The target is a protein from Methanomicrobiales, annotated as the cytotoxic translational repressor of a toxin-antitoxin stability system. The sequence used may be just one domain of it.

Target sequence: MPYTVIWTEKALKNLKKLPRETAARIVAAVERTRANPLDHLHPLRGSPYFKLRVGNYRVILDLRKKAMIVYVIKVGKRENVYDRI

The site spans a strand from Thr4 to Trp7, the loop residue Thr8, and helical positions from Glu9 to Arg34. It mixes hydrophobic residues, such as Trp7, Leu12, Leu15 and Val27, with charged ones, such as Glu9, Lys16, Arg20 and Glu31. The binder is a 126-residue nanobody whose three binding loops, CDR1 to CDR3, all reach the target. Numbering is sequential along each chain and follows no antibody scheme.

Starting nanobody: QVQLVESGGGLVQAGDSLRLSCAASGRGSSFLNVAWFRQAPGKEREFVAAINLITDSTYYADSVRGRFTISKDNAKNTVNLRMNSLKSEDTAIYYCAASRRSPGSYYNKEAFYSYWGQGTQVTVSS

The predicted pose of the binder on its target:
Amino acid sequence: MPYTVIWTEKALKNLKKLPRETAARIVAAVERTRANPLDHLHPLRGSPYFKLRVGNYRVILDLRKKAMIVYVIKVGKRENVYDRI
Amino acid sequence: QVQLVESGGGLVQAGDSLRLSCAASGRGSSFLNVAWFRQAPGKEREFVAAINLITDSTYYADSVRGRFTISKDNAKNTVNLRMNSLKSEDTAIYYCAASRRSPGSYYNKEAFYSYWGQGTQVTVSS
């Protein structure tokens, strides 16, 4: 059973600042993780969050295994995305 | 909280066109998907059209494909439904609905949408 993917308002606002093609690629990449998130997502050291790499961008995710939900928390370039996590 | 408000409904003749608009306001009004549903008297509410606000992908019920066009207006922060070649069977209350969930194949299911407008009446006379 695939996970439900829920985008936070912050993550959606992050995507709206990106070129459409880039935002669409990030959405597609997150969608591909639904069946087996642990196969694709890497834990962040010192954090309950996970990351997914999409080119120069990183997606920060909160994986709720019991509920079968993946929350997309924020999206940003690798240089900046880890600020205030 | 988030409010969705439909506008643009009215009484028209068969063959006419109408444009419906859905405006989102309030805190938390960013969504991934917006859809239009409609409910005719005595019938279950049915899917009409949906748009993904990030990818611009669009989806249509078979009964409206080629006649209706869903689009977004980023400047006004609205989602619009242009309805051409209207038929009497298009008579219904039209509802705007929104979601932050990735749809998979569920873009046409009511349960997928967490936010709903009050609806706007479209009446098509023959």
């Amino acid at each position: 059973m695939p996970y439900t993917v829920i985008w936070t308002e912050k993550a959606l606002k992050n995507l709206k600042k990106l070129p459409r093609e880039t935002a669409a690629r990030i959405v597609a990449a997150v969608e591909r993780t639904r069946a087996n998130p642990l196969d694709h997502l890497h834990p962040l050291r010192g954090s309950p969050y996970f990351k997914l790499r999409v080119g120069n961008y990183r997606v920060i995710l909160d994986l709720r295994k019991k509920a079968m939900i993946v929350y997309v928390i924020k999206v940003g370039k690798r240089e900046n995305v880890y600020d205030r996590i | 909280q988030v409010q969705l408000v439909e506008s643009g409904g009215g009484l028209v003749q068969a063959g006419d066109s109408l444009r419906l608009s859905c405006a989102a306001s309030g805190r938390g009004s960013s969504f991934l998907n917006v859809a239009w549903f409609r409910q005719a008297p005595g019938k279950e509410r049915e899917f009409v059209a949906a748009i993904n606000l990030i990818t611009d992908s669009t989806y249509y019920a078979d009964s409206v494909r080629g006649r209706f066009t869903i689009s977004k207006d980023n400047a006004k922060n609205t989602v619009n439904l242009r309805m051409n070649s209207l038929k009497s069977e298009d008579t219904a209350i039209y509802y705007c609905a929104a979601s932050r969930r990735s749809p998979g194949s569920y873009y046409n299911k009511e349960a997928f949408y967490s936010y709903w407008g009050q609806g706007t009446q479209v009446t098509v006379s023959s």

Every complex here is modeled, and every binding outcome is a prediction drawn from those models, not a measurement. Each mutant is made from and compared with the parent sequence, the best design up to that point.

Problem: Is S30I, in CDR1, a predicted upgrade?

Solution: Yes, an upgrade. The binder's Ser30 touches only Leu12 of the target, whereas isoleucine also lies against Glu9, Lys13 and Lys16. Long charged side chains have hydrocarbon stems, which a larger nonpolar residue can probably help bury. S30I joins the parent sequence.

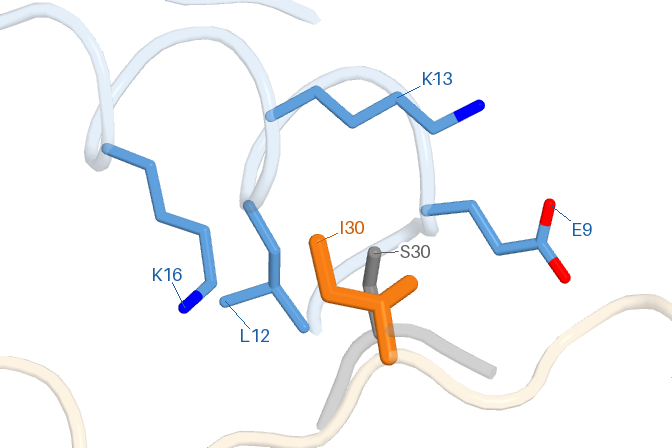
S30I is shown with the old side chain in gray, the new one in orange, and target residues Glu9, Leu12, Lys13 and Lys16 in blue. The close-ups each come from a single predicted structure, whose polar contacts are dashed; the discussion ignores those that don't recur across predictions.

Problem: Is the A111E mutant predicted to bind the target more strongly?

Solution: No, it appears comparable. Neither alanine nor glutamate at this CDR3 position keeps in touch with the target, so the new charge has no evident partner. A hydrogen bond from the binder's Thr55 backbone to the target's Arg20 disappears without apparent cost. The parent sequence stays.

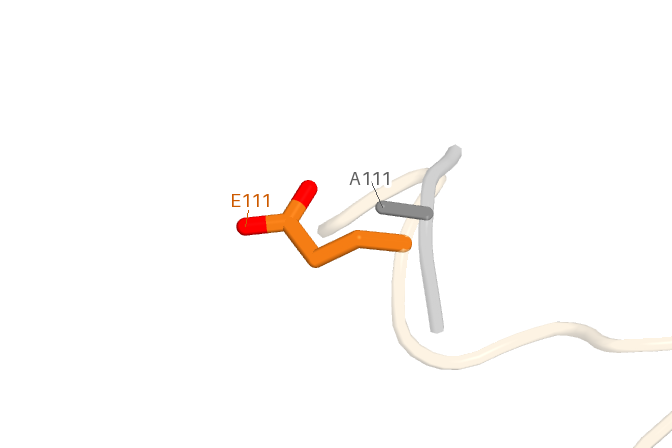
A111E is shown, with no target residue near enough to draw.

Problem: I30Q with F31L, both in CDR1: keep or toss, going by predicted binding?

Solution: Toss; modeled binding worsens. Gln30 still lies against the target's Glu9, Leu12 and Lys13 and now hydrogen bonds to Lys16. Position 31 only grazes Leu12 before and after. A polar amide may cover this patch less well than isoleucine, but the two substitutions cannot be judged separately.

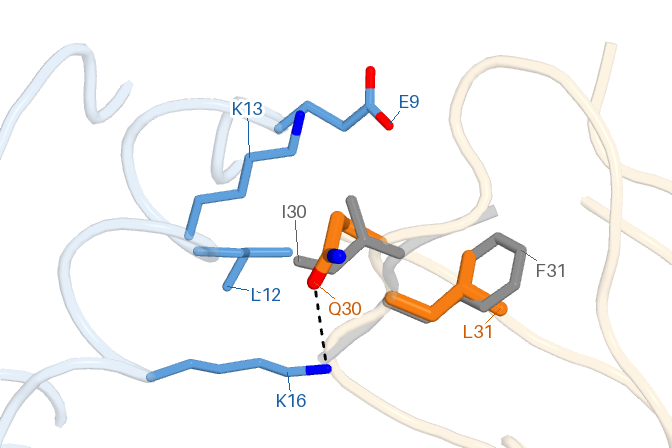
I30Q and F31L are shown with the target's Glu9, Leu12, Lys13 and Lys16.

Problem: Is R100S with S102D, both in CDR3, a predicted upgrade?

Solution: No, a large downgrade, and the mutant cannot be placed reliably on the target. In the parent sequence, Arg100 and Ser102 form backbone-to-backbone hydrogen bonds with the target's Trp7 and Val5, respectively. Arg100 also rests against Trp7 and Leu12 and makes a salt bridge with Glu9, while Ser102 hydrogen bonds to Trp7 and Glu31. Shortening one side chain and charging the other could each upset this arrangement.

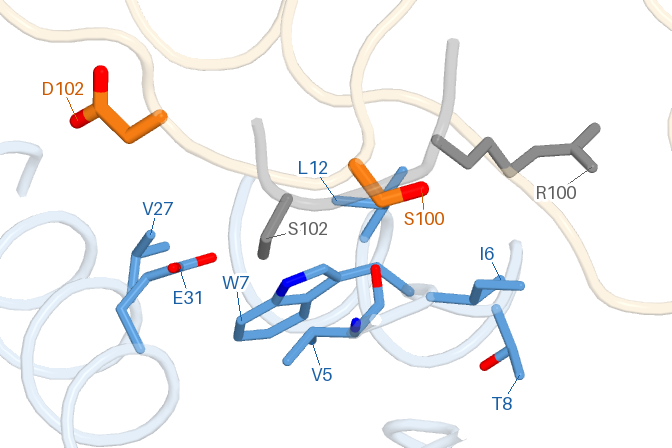
R100S and S102D are shown with target residues including Val5, Trp7, Leu12 and Glu31.

Problem: Is the R100K mutant predicted to bind more strongly?

Solution: No, it appears to bind far more weakly. Lysine keeps the backbone bond to the target's Trp7 and the contact with Leu12, but loses the packing against Trp7 and the salt bridge with Glu9. The binder's Ile30 also loses touch with Lys16. Positive charge alone is evidently insufficient, and arginine's broad, flat guanidinium group may be what fits.

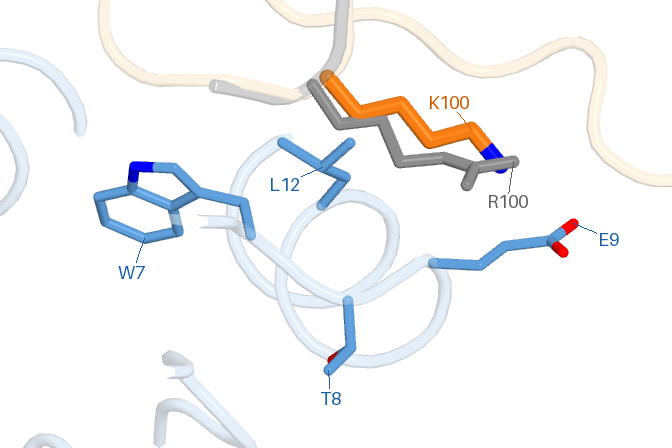
R100K is shown with the target's Trp7, Thr8, Glu9 and Leu12.

Problem: R100W with S102L: keep or toss, going by predicted binding?

Solution: Toss; modeled binding worsens sharply, and no trustworthy complex emerges. These hydrophobic side chains cannot reproduce Arg100's salt bridge with the target's Glu9 or Ser102's hydroxyl bonding, and their bulk may crowd the strand. Either substitution, or both, could be responsible.

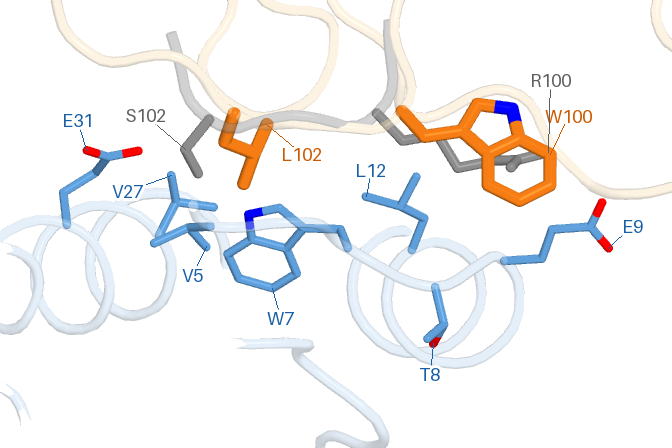
R100W and S102L are laid onto the parent's pose, near target residues including Val5, Trp7, Glu9 and Glu31.

Problem: Is I54A, in CDR2, a predicted upgrade?

Solution: No, a large downgrade. The binder's Ile54 nestles against the target's Leu15, Ala23 and Val27, which alanine only skims. The Ile30 contact with Lys16 and the Thr55 bond to Arg20 also go. A lone methyl group probably leaves this hydrophobic patch underfilled.

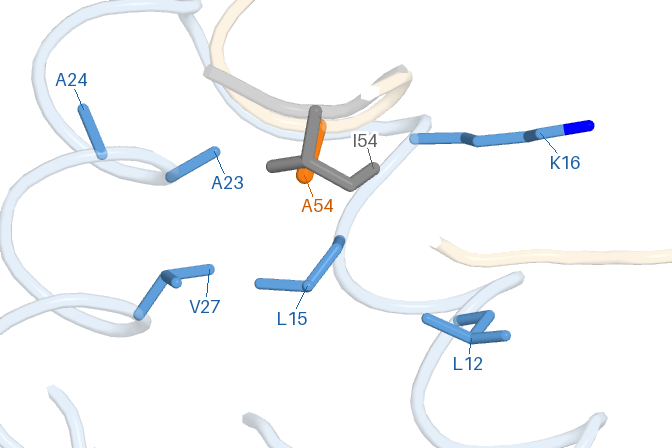
I54A is shown with target residues including Leu15, Ala23 and Val27.

Problem: Is the S102Y mutant predicted to bind more strongly?

Solution: No, it appears to bind far more weakly, and its position on the target is uncertain. Serine fits among the target's Val5, Trp7, Glu31 and Arg34. Tyrosine also has a hydroxyl, but carries it on a large ring for which there is probably no room.

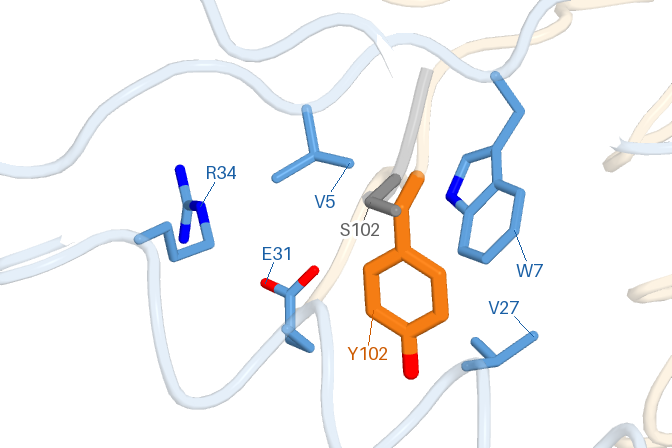
S102Y is shown with the target's Val5, Trp7, Val27, Glu31 and Arg34.

Problem: I54Y: keep or toss, going by predicted binding?

Solution: Either; modeled binding is about the same. Tyrosine retains the target's Leu15 and Val27, gives up Ala23, reaches Leu12 and Lys16, and hydrogen bonds to the Leu12 backbone. Elsewhere, the binder's Leu32 gains contact with Val27, while Arg100's packing against Trp7 and Thr55's bond to Arg20 are lost. Gains and losses seem to cancel, and the parent sequence keeps Ile54.

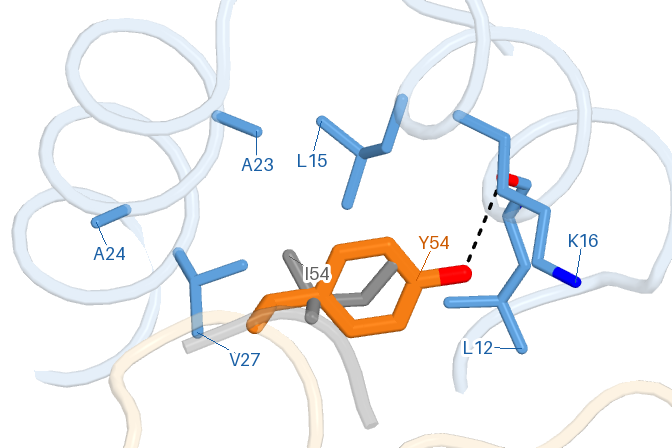
I54Y is shown with target residues including Leu12, Leu15, Lys16 and Val27.

Problem: Is G28N, in CDR1, a predicted upgrade?

Solution: No, more of a sidegrade. The binder's Gly28 offers a backbone hydrogen bond to the target's Glu9, whereas asparagine merely brushes Glu9 and Lys13. That bond apparently contributes little. Gly28 stays.

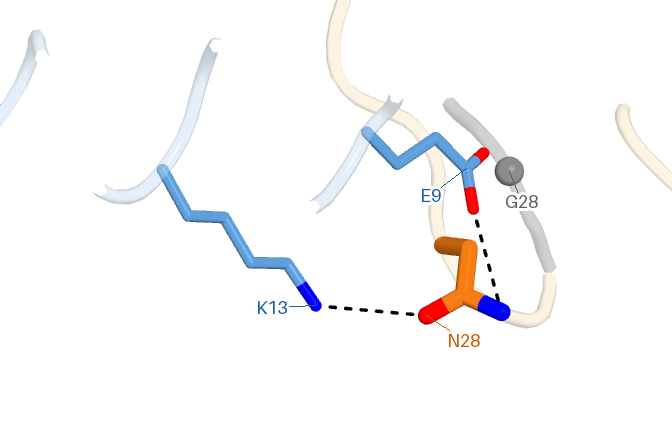
G28N is shown with the target's Glu9 and Lys13.

Problem: Is the R100F mutant predicted to bind more strongly?

Solution: No, it appears to bind far more weakly, with no dependable placement on the target. A phenyl ring might seem a good neighbor for the target's Trp7 and Leu12, but it lacks arginine's reach, flexibility and hydrogen bond donors. A flat shape alone seems not to be enough.

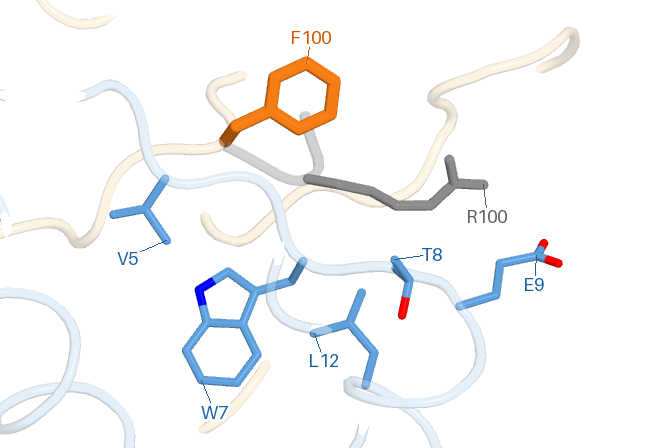
R100F is shown with target residues including Trp7, Glu9 and Leu12.

Problem: N52H in CDR2 with R101K in CDR3: keep or toss, going by predicted binding?

Solution: Keep; modeled binding improves. Asn52 has no lasting contact with the target, but histidine settles against Val27. Arg101 leans on the target's Thr4, while lysine lightly touches Thr4, Val5 and Ile6. The binder's Gly28 loses its bond to Glu9, and Thr55 loses contact with Val27. The histidine ring may cover Val27 better, though neither substitution is tested alone. Both join the parent sequence.

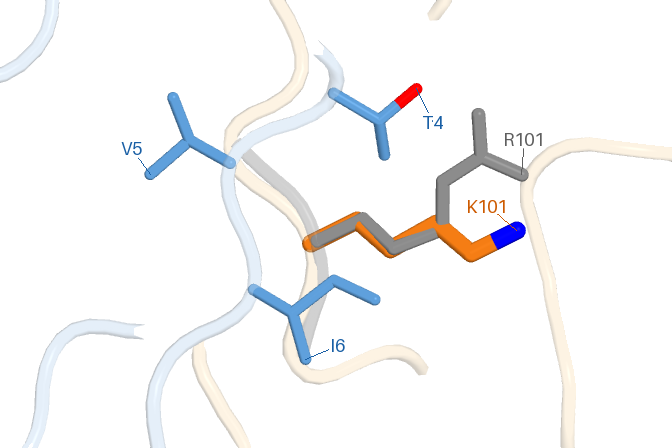
R101K is shown with the target's Thr4, Val5 and Ile6.

Problem: Is L32R, in CDR1, a predicted upgrade?

Solution: No, a large downgrade, and the model finds no convincing way to seat the mutant. The binder's Leu32 sits against the target's Trp7 and Leu12. Arginine would bring extra length and a charge into this hydrophobic spot, probably at a heavy cost in crowding and lost contact with water.

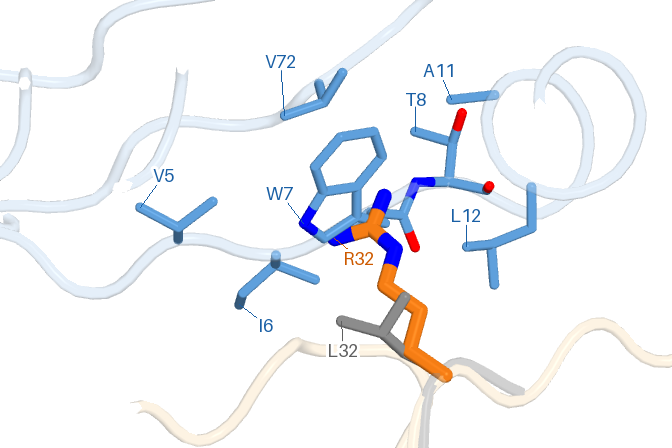
L32R is laid onto the parent's pose, near target residues including Trp7, Ala11 and Leu12.

Problem: Is the S102D mutant predicted to bind more strongly?

Solution: No, it appears to bind far more weakly. The backbone bonds to the target's Val5 and Arg34 survive, but the hydrogen bond to Trp7 goes, as does Thr55's bond to Arg20. Aspartate also puts a negative charge beside the target's Glu31, where repulsion is likely. This substitution could by itself account for the earlier result with R100S and S102D.

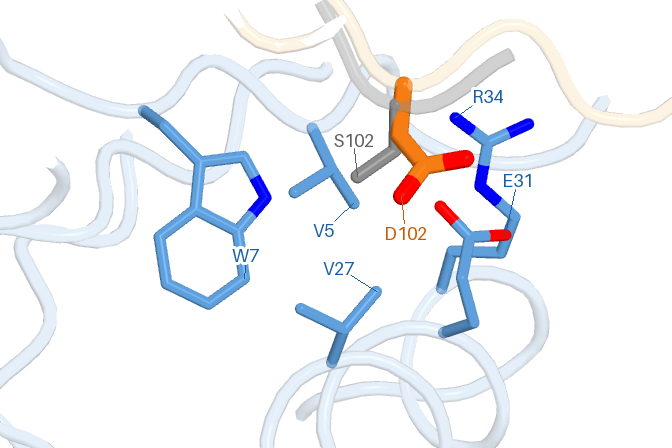
S102D is shown with target residues including Val5, Trp7, Glu31 and Arg34.

Problem: S102T with P103S, both in CDR3: keep or toss, going by predicted binding?

Solution: Toss; modeled binding worsens greatly. Threonine preserves the bonds to the target's Val5 and Trp7 and presses against Glu31, but the backbone bond to Arg34 is lost. Pro103's light touch on Glu31 vanishes with serine. The extra methyl group may crowd the site, or removing proline may loosen the loop; this mutant cannot tell us which.

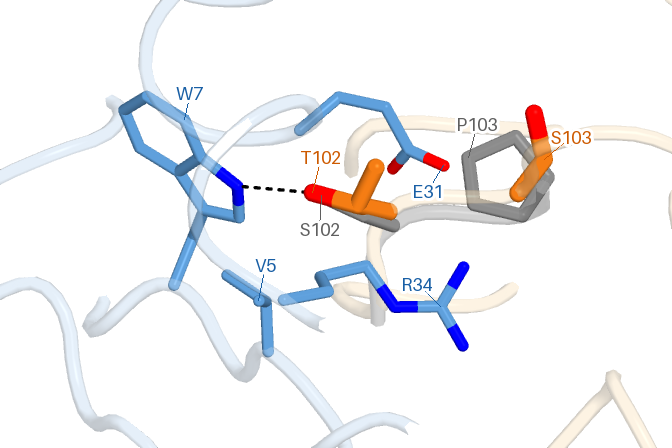
S102T and P103S are shown with the target's Val5, Trp7, Glu31 and Arg34.

Problem: Is I30A a predicted upgrade?

Solution: No, a downgrade. Like the original serine, alanine reaches only the target's Leu12, giving up Glu9, Lys13 and Lys16. The binder's Gly28 regains its bond to Glu9, but that does not compensate. This supports the idea that isoleucine helps by covering more surface.

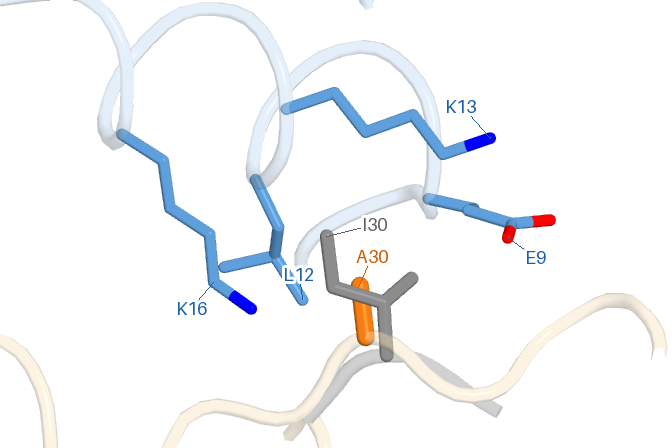
I30A is shown with the target's Glu9, Leu12, Lys13 and Lys16.

Problem: Is the F112L mutant, changed in CDR3, predicted to bind more strongly?

Solution: Yes, it appears to bind more strongly. Neither side chain makes sustained contact with the target, so the contacts do not explain the gain. An effect on the loop's shape is only a guess. F112L joins the parent sequence.

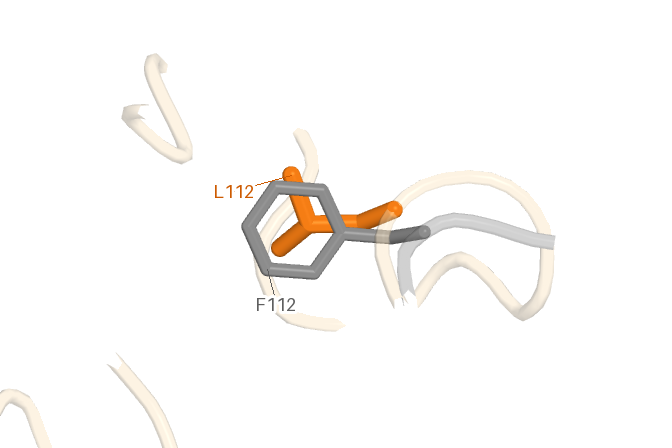
F112L is shown, with no target residue near enough to draw.

Problem: R100Q: keep or toss, going by predicted binding?

Solution: Toss; modeled binding worsens. Like lysine, glutamine keeps the backbone bond to the target's Trp7 and the contact with Leu12, but no longer lies against Trp7. Arg100 shows no salt bridge with Glu9 in this parent sequence, so its fit against Trp7 is the likelier advantage.

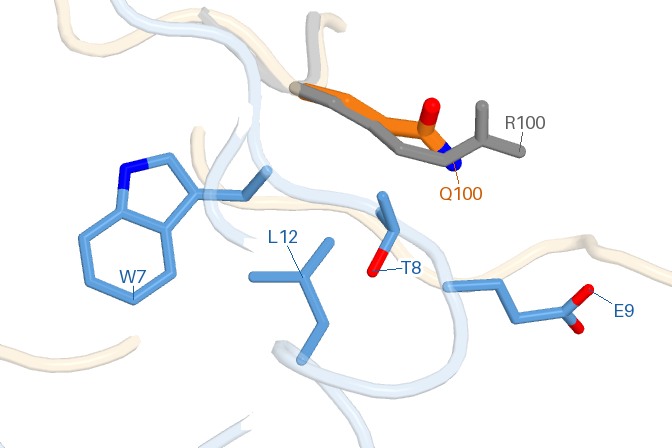
R100Q is shown with the target's Trp7, Thr8, Glu9 and Leu12.

The best design overall carries S30I, N52H, R101K and F112L. It is predicted to bind far better than the starting nanobody, and its interface is modeled with confidence.

Final nanobody: QVQLVESGGGLVQAGDSLRLSCAASGRGSIFLNVAWFRQAPGKEREFVAAIHLITDSTYYADSVRGRFTISKDNAKNTVNLRMNSLKSEDTAIYYCAASRKSPGSYYNKEALYSYWGQGTQVTVSS

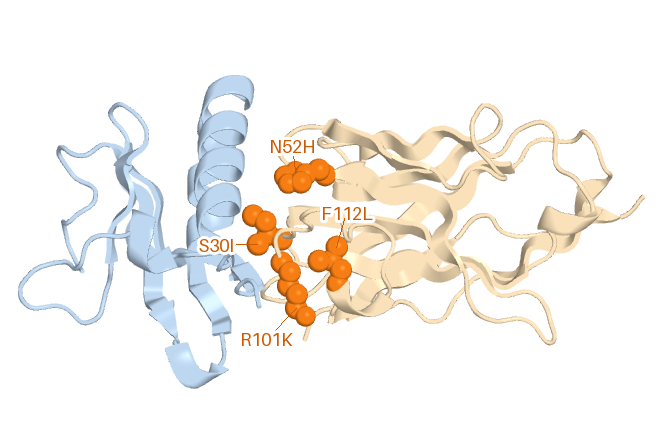
The final complex is shown with the target in pale blue, the binder in pale orange, and side chains that differ from the start as orange spheres.

What does this target want from a binder? The predictions favor a CDR3 that pairs its backbone with the target's strand at Val5 and Trp7. They favor arginine at binder position 100, lying against Trp7 and Leu12, and a small, neutral serine at 102, hydrogen bonded to Trp7. Every mutant that alters either position fares worse.

Along the helices, the predictions favor nonpolar coverage by the binder: isoleucine at 30 across Leu12 and its charged neighbors, leucine at 32 against Trp7 and Leu12, and isoleucine, or comparably tyrosine, at 54 against Leu15 and Val27. The binder's Asp56 forms a salt bridge with the target's Arg20, though its value is untested. His52 and Lys101 are favored as a pair and Leu112 for reasons unknown, while positions 28 and 111 tolerate the substitutions tried.

The models argue against small side chains at 30 and 54, arginine at 32, bulk or negative charge at 102, and the assumption that lysine can stand in for Arg100.